The target was a bacterial Knr4/Smi1-like domain-containing protein with the sequence: MEALKQRLEKAITEGIQARQRYYDSIELDAEQELGEPAAEASIQKLESILGTALPPSYRAFLLLHNGWKEIDGGVDLVPLEELLGITNEHDLSAWKQSALDSGDDVAARSLVIGASLITATKYLLDPVAASQDGEWPLLQYHHEIEAEVPSFIEWLEDSVEEYLELAELDMSDDE

The starting binder was a nanobody of 113 residues: DVQLVESGGGLVQPGGSLRLSCAASESISSFKRLAWYRQGPGEQRELVAVILSSGAEFYADSVKGRFTISRDNAKNMVYLLMSNLRPEDTAVYYCNRNKNAPWGQGTQVTVSS

The two are predicted to dock like this:
């Protein structure tokens, strides 16, 4: 919908700016990169494989940007090509197989939309816990679930506030 | 106030490894961030690595790919695993939750042949 698209565009714009402000406050370089819009056909292919529609906010994100490199220190939101198994930069299929073999039901059933090349961090969308509006909770996972937010868009909006607060912690003097 | 005590420094050869430890006097599970800083001879203190409560990790370009920050909330510990050490990594290393909190004594790392 147009309202969701506008809300999402705002959260993306503010999210890049908040992250840049934090990176500047700690004098670290960060090379965030938003992907080009995903093709509708590629999204539909993923939905066919999953047997369900993607959450509206994540689907709308993909129509704006096919991934977001370096969204959080060393973590990428992965492009559709990786979700479809066309590429394997983050070894997602092996990770999912390991989750299945170990009986980690939530990890095994969830869509892995974020991953690190450096750490065990994963961002998961859990289709089994879908809400009435079709949104799936986002789980921040590092060997176990460390946080849960009701939707991709709420997670993204919350992250904006978190980065703004973090920037203030290092810019604050005794003033 | 939470006290953070650094340890694990020492003298190593170039290419060597060390693990620094930071022991907290209280629970660290609620801290939004924890970080390692370092100060070389005659230099200003600089940020080396940050770990957020979300698990996100940030690194200075000079150490990216060589250093790993971690935290163990159950033990109230923060770690810095340093590998492939270079002479320019020689510094006193400090852990802290932000630059405005009290600093500890730090731990000396010297990389020299």
């Amino acid at each position: 919908m147009e309202a969701l698209k506008q809300r999402l565009e705002k959260a993306i714009t503010e999210g890049i700016q908040a992250r840049q402000r934090y990176y500047d406050s700690i004098e670290l370089d960060a090379e965030q990169e938003l992907g080009e819009p995903a093709a509708e056909a590629s999204i539909q292919k993923l939905e066919s494989i999953l047997g369900t529609a993607l959450p509206p906010s994540y689907r709308a994100f993909l129509l704006l940007h096919n991934g977001w490199k370096e969204i959080d220190g060393g973590v990428d939101l992965v492009p559709l090509e990786e979700l479809l198994g066309i590429t394997n930069e983050h070894d997602l299929s092996a990770w999912k197989q390991s989750a299945l073999d170990s009986g980690d039901d939530v990890a095994a059933r969830s869509l892995v939309i974020g991953a690190s090349l450096i750490t065990a961090t994963k961002y998961l969308l859990d289709p089994v816990a879908a809400s009435q509006d079709g949104e799936w909770p986002l789980l921040q996972y590092h060997h176990e679930i460390e946080a849960e937010v009701p939707s991709f868009i709420e997670w993204l909006e919350d992250s904006v506030e978190e980065y703004l607060e973090l920037a203030e912690l290092d810019m604050s003097d005794d003033e | 106030d939470v006290q953070l005590v650094e340890s694990g420094g020492g003298l190593v050869q170039p290419g060597g490894s060390l693990r620094l430890s930071c022991a907290a006097s209280e629970s660290i599970s609620s801290f939004k961030r924890l970080a390692w800083y370092r100060q070389g001879p005659g230099e200003q203190r600089e940020l080396v690595a940050v770990i957020l409560s979300s698990g996100a990790e940030f690194y200075a370009d000079s150490v990216k790919g060589r250093f790993t920050i971690s935290r163990d909330n159950a033990k109230n510990m923060v770690y810095l695993l340093m590998s492939n050490l270079r002479p320019e990594d020689t510094a006193v290393y400090y852990c802290n939750r932000n630059k405005n909190a009290p600093w500890g004594q730090g731990t000396q790392v010297t990389v020299s042949s």

Residues are numbered sequentially along each chain, not by an antibody scheme. All structures and outcomes described here were computational predictions, and none was measured.

The site comprised two helical stretches of the target, one bearing Tyr22, Tyr23 and Ile26 and the other Tyr163, Glu165, Leu166 and Asp170, together with nearby loops. In the binder's CDR2, Phe58 lay against the three tyrosines, Leu52 against Leu166, and Glu57 against target Thr119. From CDR1, Lys32 and Arg33 formed salt bridges with Glu165 and Asp170, respectively, and Lys99 of CDR3 also met Asp170. Framework Leu47 covered target Ile26 and Leu28, while framework Asp61 sat near the like charge of target Asp29.

Round 1 tested Phe58Val, removing the ring that touched target Tyr22, Tyr23, Gly73 and Tyr163. The variant scored below the starting design, which remained the working design. No reliable binding arrangement emerged, and valine was probably too short to span this aromatic patch.

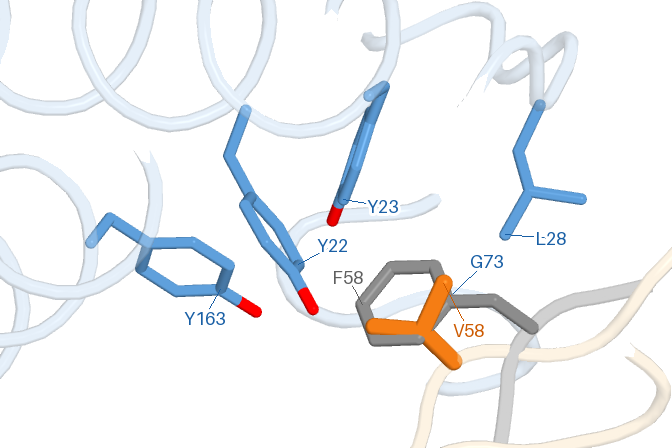
Phe58Val, with the old side chain in gray, the new one in orange, and target Tyr22, Tyr23, Leu28, Gly73 and Tyr163 in blue. The close-ups each come from a single predicted structure, whose polar contacts are dashed; only those that persist from model to model count as bonds in the text.

In round 2, Gly55Glu+Lys99His changed a CDR2 glycine that grazed target Thr121 and the lysine resting on target Asp170. The calculation disfavored the pair and could not place the binder with confidence. Adding an acid and removing a positive charge may both have suited this acidic surface poorly.

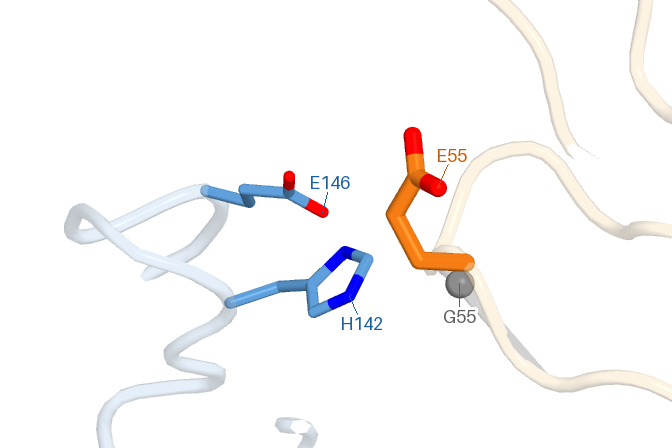
Gly55Glu, overlaid on the earlier design's pose, near target His142 and Glu146.

Round 3 introduced Leu52Lys where the binder met target Leu166. By the model, this variant was less likely to bind. Its position was uncertain, plausibly because a charge had entered a hydrophobic contact.

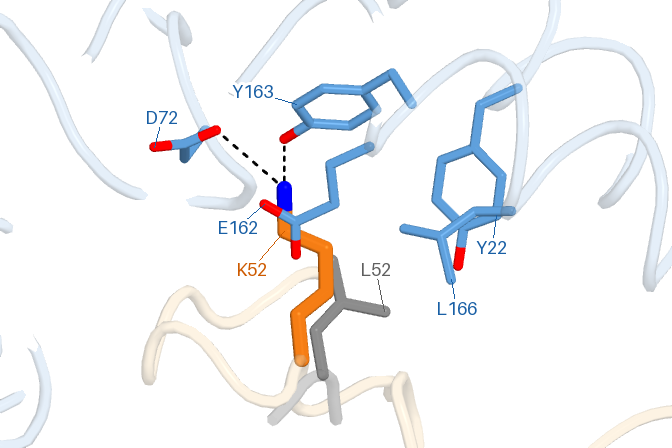
Leu52Lys among target Tyr22, Asp72, Glu162, Tyr163 and Leu166.

Asn98Gly, in round 4, removed a CDR3 side chain that only brushed target Leu169 and Asp170. It scored above the working design and took its place. Glycine remained just as peripheral, but binder Phe58 gained target Leu28 as binder Leu47 lost it, and framework Lys64 reached target Ile118. A smaller, more flexible residue may have let the binder settle differently.

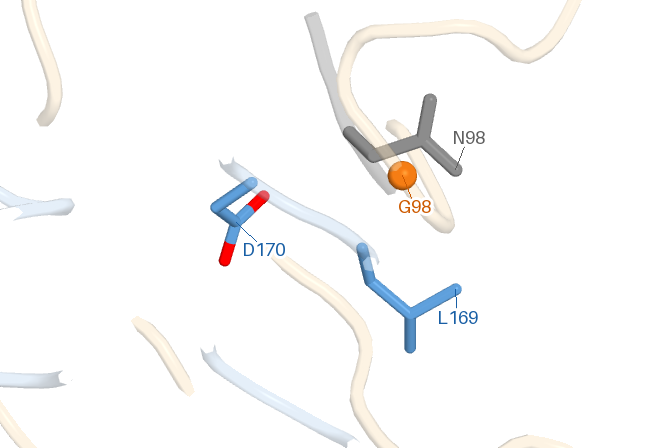
Asn98Gly beside target Leu169 and Asp170.

Round 5 tried Gly98Leu at the same position, on the fringe of target Leu169 and Asp170. The result was inferior by the score, so glycine stayed. No dependable complex was obtained, suggesting that the loop tolerated bulk poorly.

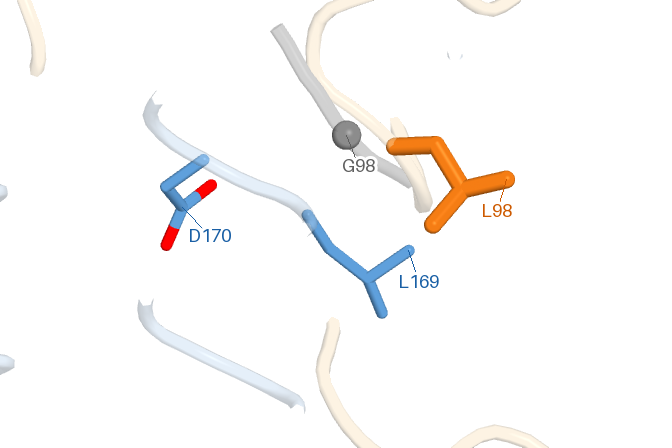
Gly98Leu beside target Leu169 and Asp170.

In round 6, Val50Tyr enlarged a CDR2 residue in marginal contact with target Tyr22. The calculation strongly disfavored it. The binder had no clear placement, and the ring may have crowded the neighboring target helix.

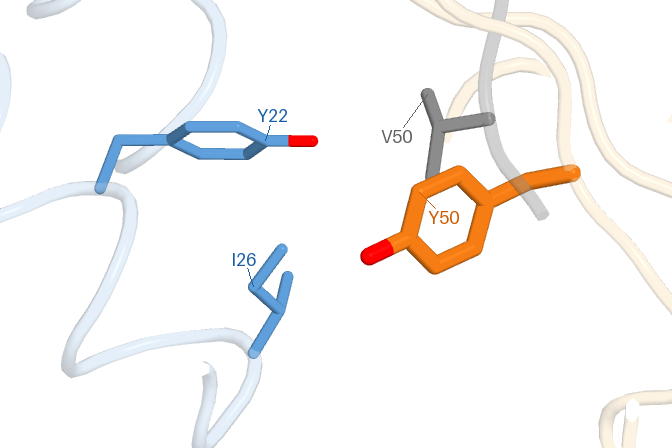
Val50Tyr near target Tyr22 and Ile26.

Round 7 made the conservative replacement Lys99Arg against target Asp170. It scored about level with the working design, and lysine was retained. Arginine kept that contact and added a main-chain hydrogen bond to the backbone of target Leu169. Either long, basic side chain apparently served.

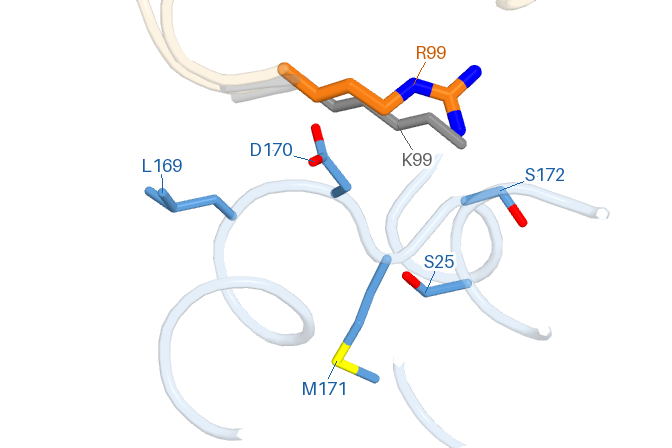
Lys99Arg with target Ser25, Leu169, Asp170, Met171 and Ser172.

Round 8 tested Phe58Tyr+Asn100Tyr. The phenylalanine then touched the target's three tyrosines, Leu28, Asp72 and Gly73, while the CDR3 asparagine skimmed target Leu169 and Met171. The pair scored far below the working design and gave no trustworthy arrangement. An ill-fitting hydroxyl at 58 or extra bulk at 100 could have been responsible.

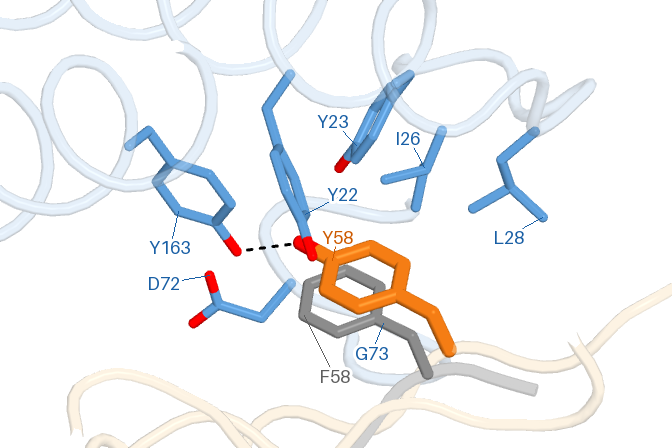
Phe58Tyr among target Tyr22, Tyr23, Leu28, Asp72 and Tyr163.

In round 9, Phe58Met exchanged the ring on that same patch for a flexible thioether. The calculation favored it, and it was carried forward. Methionine kept the contacts except for target Tyr22, while binder Leu47 regained target Leu28 and binder Lys99 hydrogen-bonded to the backbone of target Ser25. An unbranched hydrophobic chain probably conformed better to the patch.

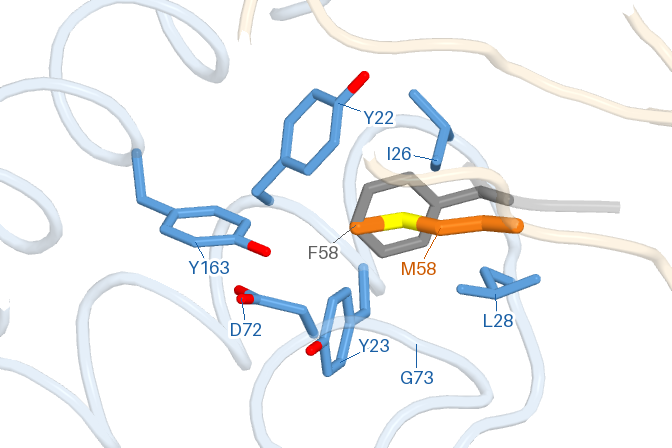
Phe58Met among target Tyr22, Tyr23, Leu28, Asp72 and Tyr163.

Ser54Thr, in round 10, added a methyl group to a CDR2 residue lightly touching target Gln140 and Glu146. The score was essentially unchanged, and serine stayed. Threonine remained at the margin, and a new salt bridge between binder Lys32 and target Glu162 brought no evident benefit.

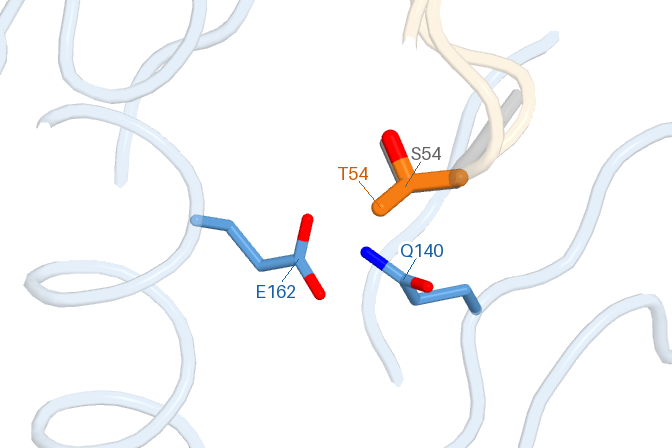
Ser54Thr near target Gln140 and Glu162.

Round 11 applied Tyr59Leu to a CDR2 residue that grazed target Leu28 and Thr119. The model judged this variant less likely to bind. Leucine made similarly faint contact, with target Leu28 and Ile118, so the interface did not explain the loss.

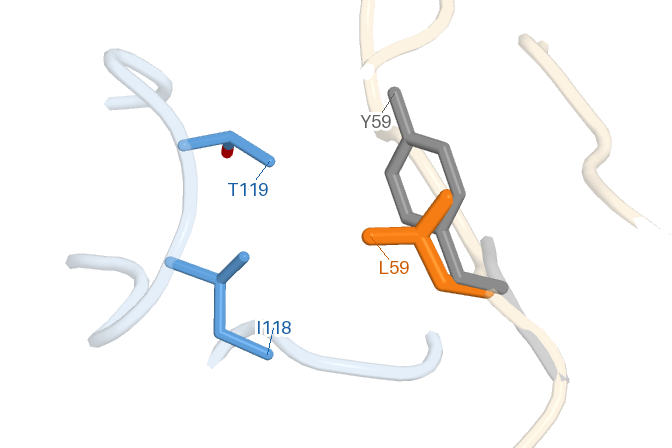
Tyr59Leu near target Ile118 and Thr119.

In round 12, Gly98Ile placed a branched side chain where glycine bordered target Leu169 and Asp170. It scored below the working design. Isoleucine engaged those residues no more closely and may simply have restricted the loop.

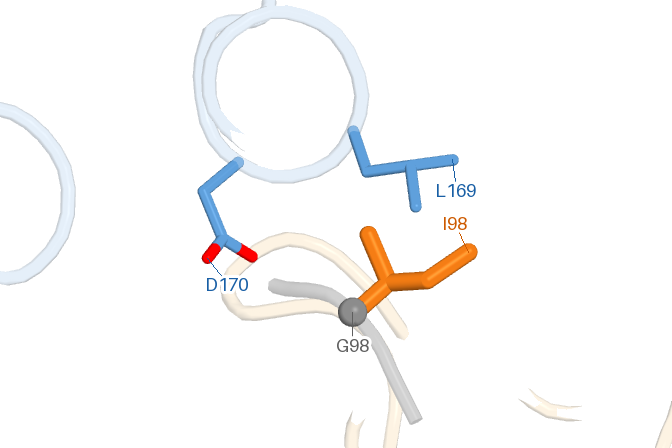
Gly98Ile beside target Leu169 and Asp170.

Round 13 tested Arg33Gln+Gly55Asn. The arginine lay on target Leu166 and paired with Asp170, whereas the glycine had no persistent partner. Superior by the score, this variant became the working design. Gln33 hydrogen-bonded to target Tyr22 and Asp170 and leaned on Leu169, and Asn55 lay against target Glu146 with a hydrogen bond. These neutral polar contacts seemingly outweighed the lost salt bridge, although neither replacement could be credited alone.

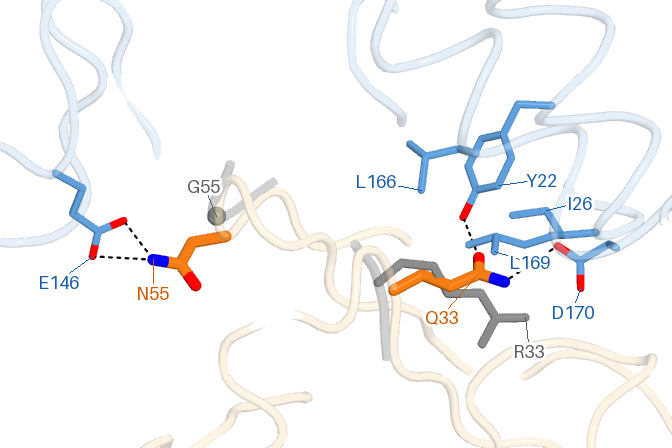
Arg33Gln+Gly55Asn with target Tyr22, Glu146, Leu166, Leu169 and Asp170.

Lys99Thr, in round 14, shortened a residue that now formed a salt bridge with target Glu27, bonded to the backbone of target Ser25, and held target Asp170 through its own backbone. The calculation disfavored the change. Threonine hydrogen-bonded only to Asp170, presumably lacking the reach and charge for the other partners.

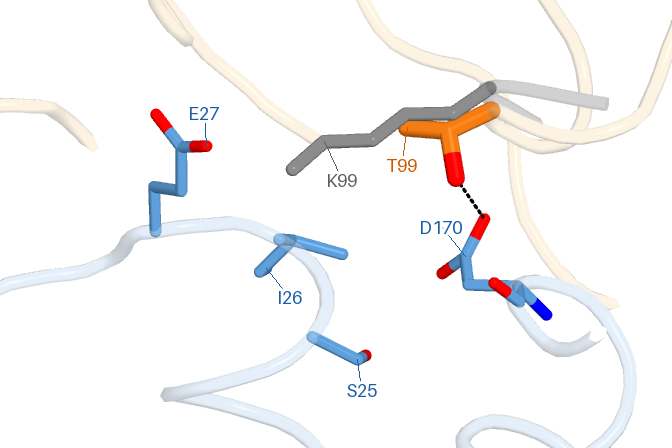
Lys99Thr with target Ser25, Ile26, Glu27 and Asp170.

Round 15 introduced Ala56Asn at a CDR2 position without lasting target contact. By the model it was more likely to bind, and it was adopted. Asparagine just reached target Asp72, Gly73, Val75 and Tyr163, contacts too light to explain the gain firmly.

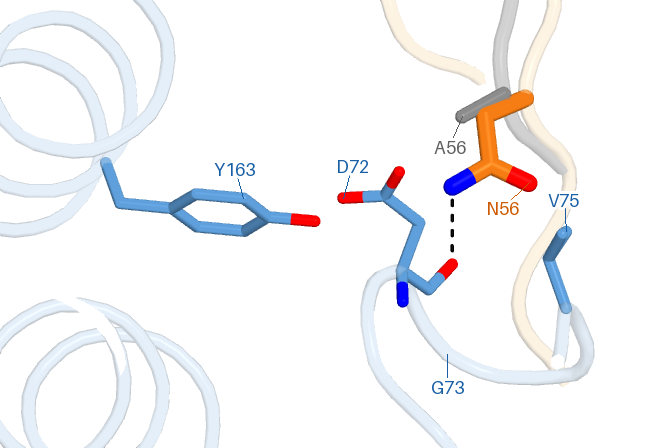
Ala56Asn near target Asp72, Gly73, Val75 and Tyr163.

In round 16, Glu57Leu+Met58Leu altered the glutamate on target Thr119 and the methionine on target Tyr22, Tyr23, Leu28, Gly73 and Tyr163. The pair was far inferior by the score. Leu57 still met Thr119, but Leu58 lost Tyr163. New contacts from binder Gln33, Leu52 and Ser54 to target Leu166, Tyr163 and Gln140, respectively, did not compensate. Branching at 58 may have spoiled the fit, though Leu57 could also have contributed.

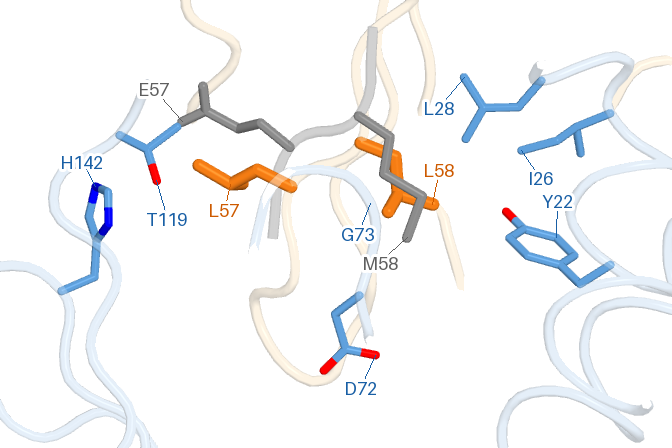
Glu57Leu+Met58Leu with target Tyr22, Leu28, Gly73 and Thr119.

Round 17, Gln33Asn+Met58Leu, changed the same methionine and shortened the glutamine that engaged target Tyr22, Leu169 and Asp170. It scored far below the working design. Asn33 retained only Tyr22, Leu58 lost target Tyr23 and Tyr163, and binder Lys99 lost its backbone bond to Asp170. Both new residues probably lacked reach, but their effects were not separated.

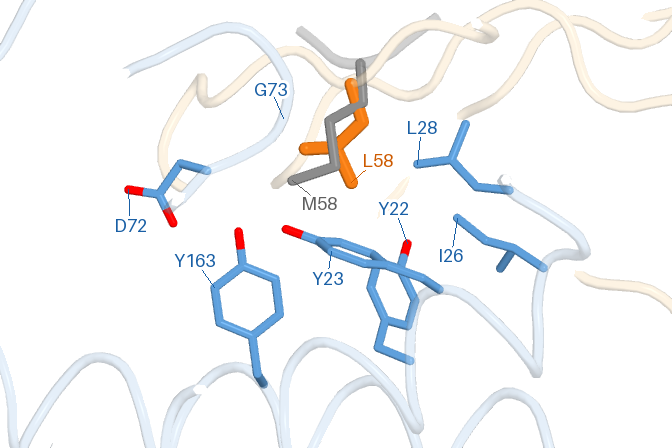
Met58Leu among target Tyr22, Tyr23, Leu28, Gly73 and Tyr163.

Round 18 tested Asn56Tyr+Gly98Glu, replacing the asparagine that skirted target Asp72 and its neighbors and the glycine beside target Leu169 and Asp170. The calculation strongly disfavored the pair. Tyr56 rested on Asp72, and Glu98 met Leu169 but brought its charge close to Asp170. Repulsion was a plausible cause, as was bulk at either position.

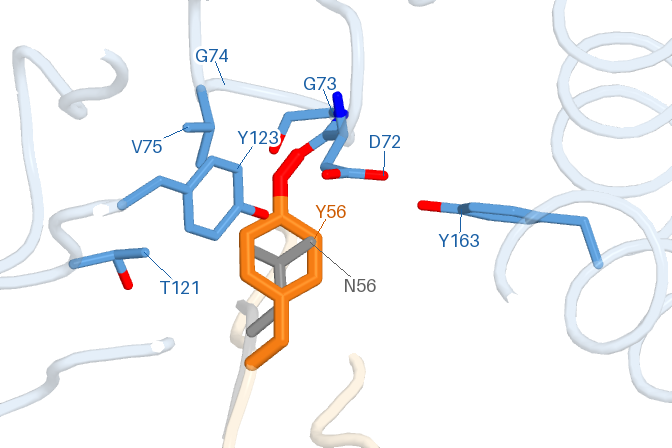
Asn56Tyr near target Asp72, Gly73, Val75, Tyr123 and Tyr163.

The best design was that of round 15, carrying Arg33Gln+Gly55Asn+Ala56Asn+Phe58Met+Asn98Gly. It scored far above the start, and its interface was predicted with confidence.

Its sequence was: DVQLVESGGGLVQPGGSLRLSCAASESISSFKQLAWYRQGPGEQRELVAVILSSNNEMYADSVKGRFTISRDNAKNMVYLLMSNLRPEDTAVYYCNRGKNAPWGQGTQVTVSS

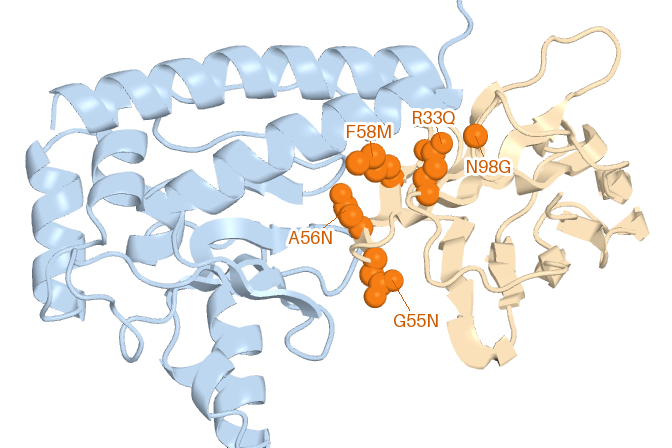
The final complex, with the target in pale blue, the binder in pale orange, and the side chains that differ from the start as orange spheres.

Taken together, the predictions favored a hydrophobic center on the binder, with flexible Met58 against the target's tyrosines, Leu52 on target Tyr22 and Leu166, and Leu47 on target Ile26 and Leu28. Around it they favored neutral amides, namely Gln33 and Asn55, tested as a pair, and Asn56. Long, basic side chains met the acidic rim, binder Lys32 at target Glu165 and binder Lys99 at target Glu27, while binder position 98 did best as glycine. In the binder, the calculations argued against branched residues at 58, a charge at 52, a large ring at 50, bulk at 98, a short residue at 99 and leucine in place of Tyr59. On the weaker evidence of paired replacements, they also discouraged new acidic side chains facing this already acidic target.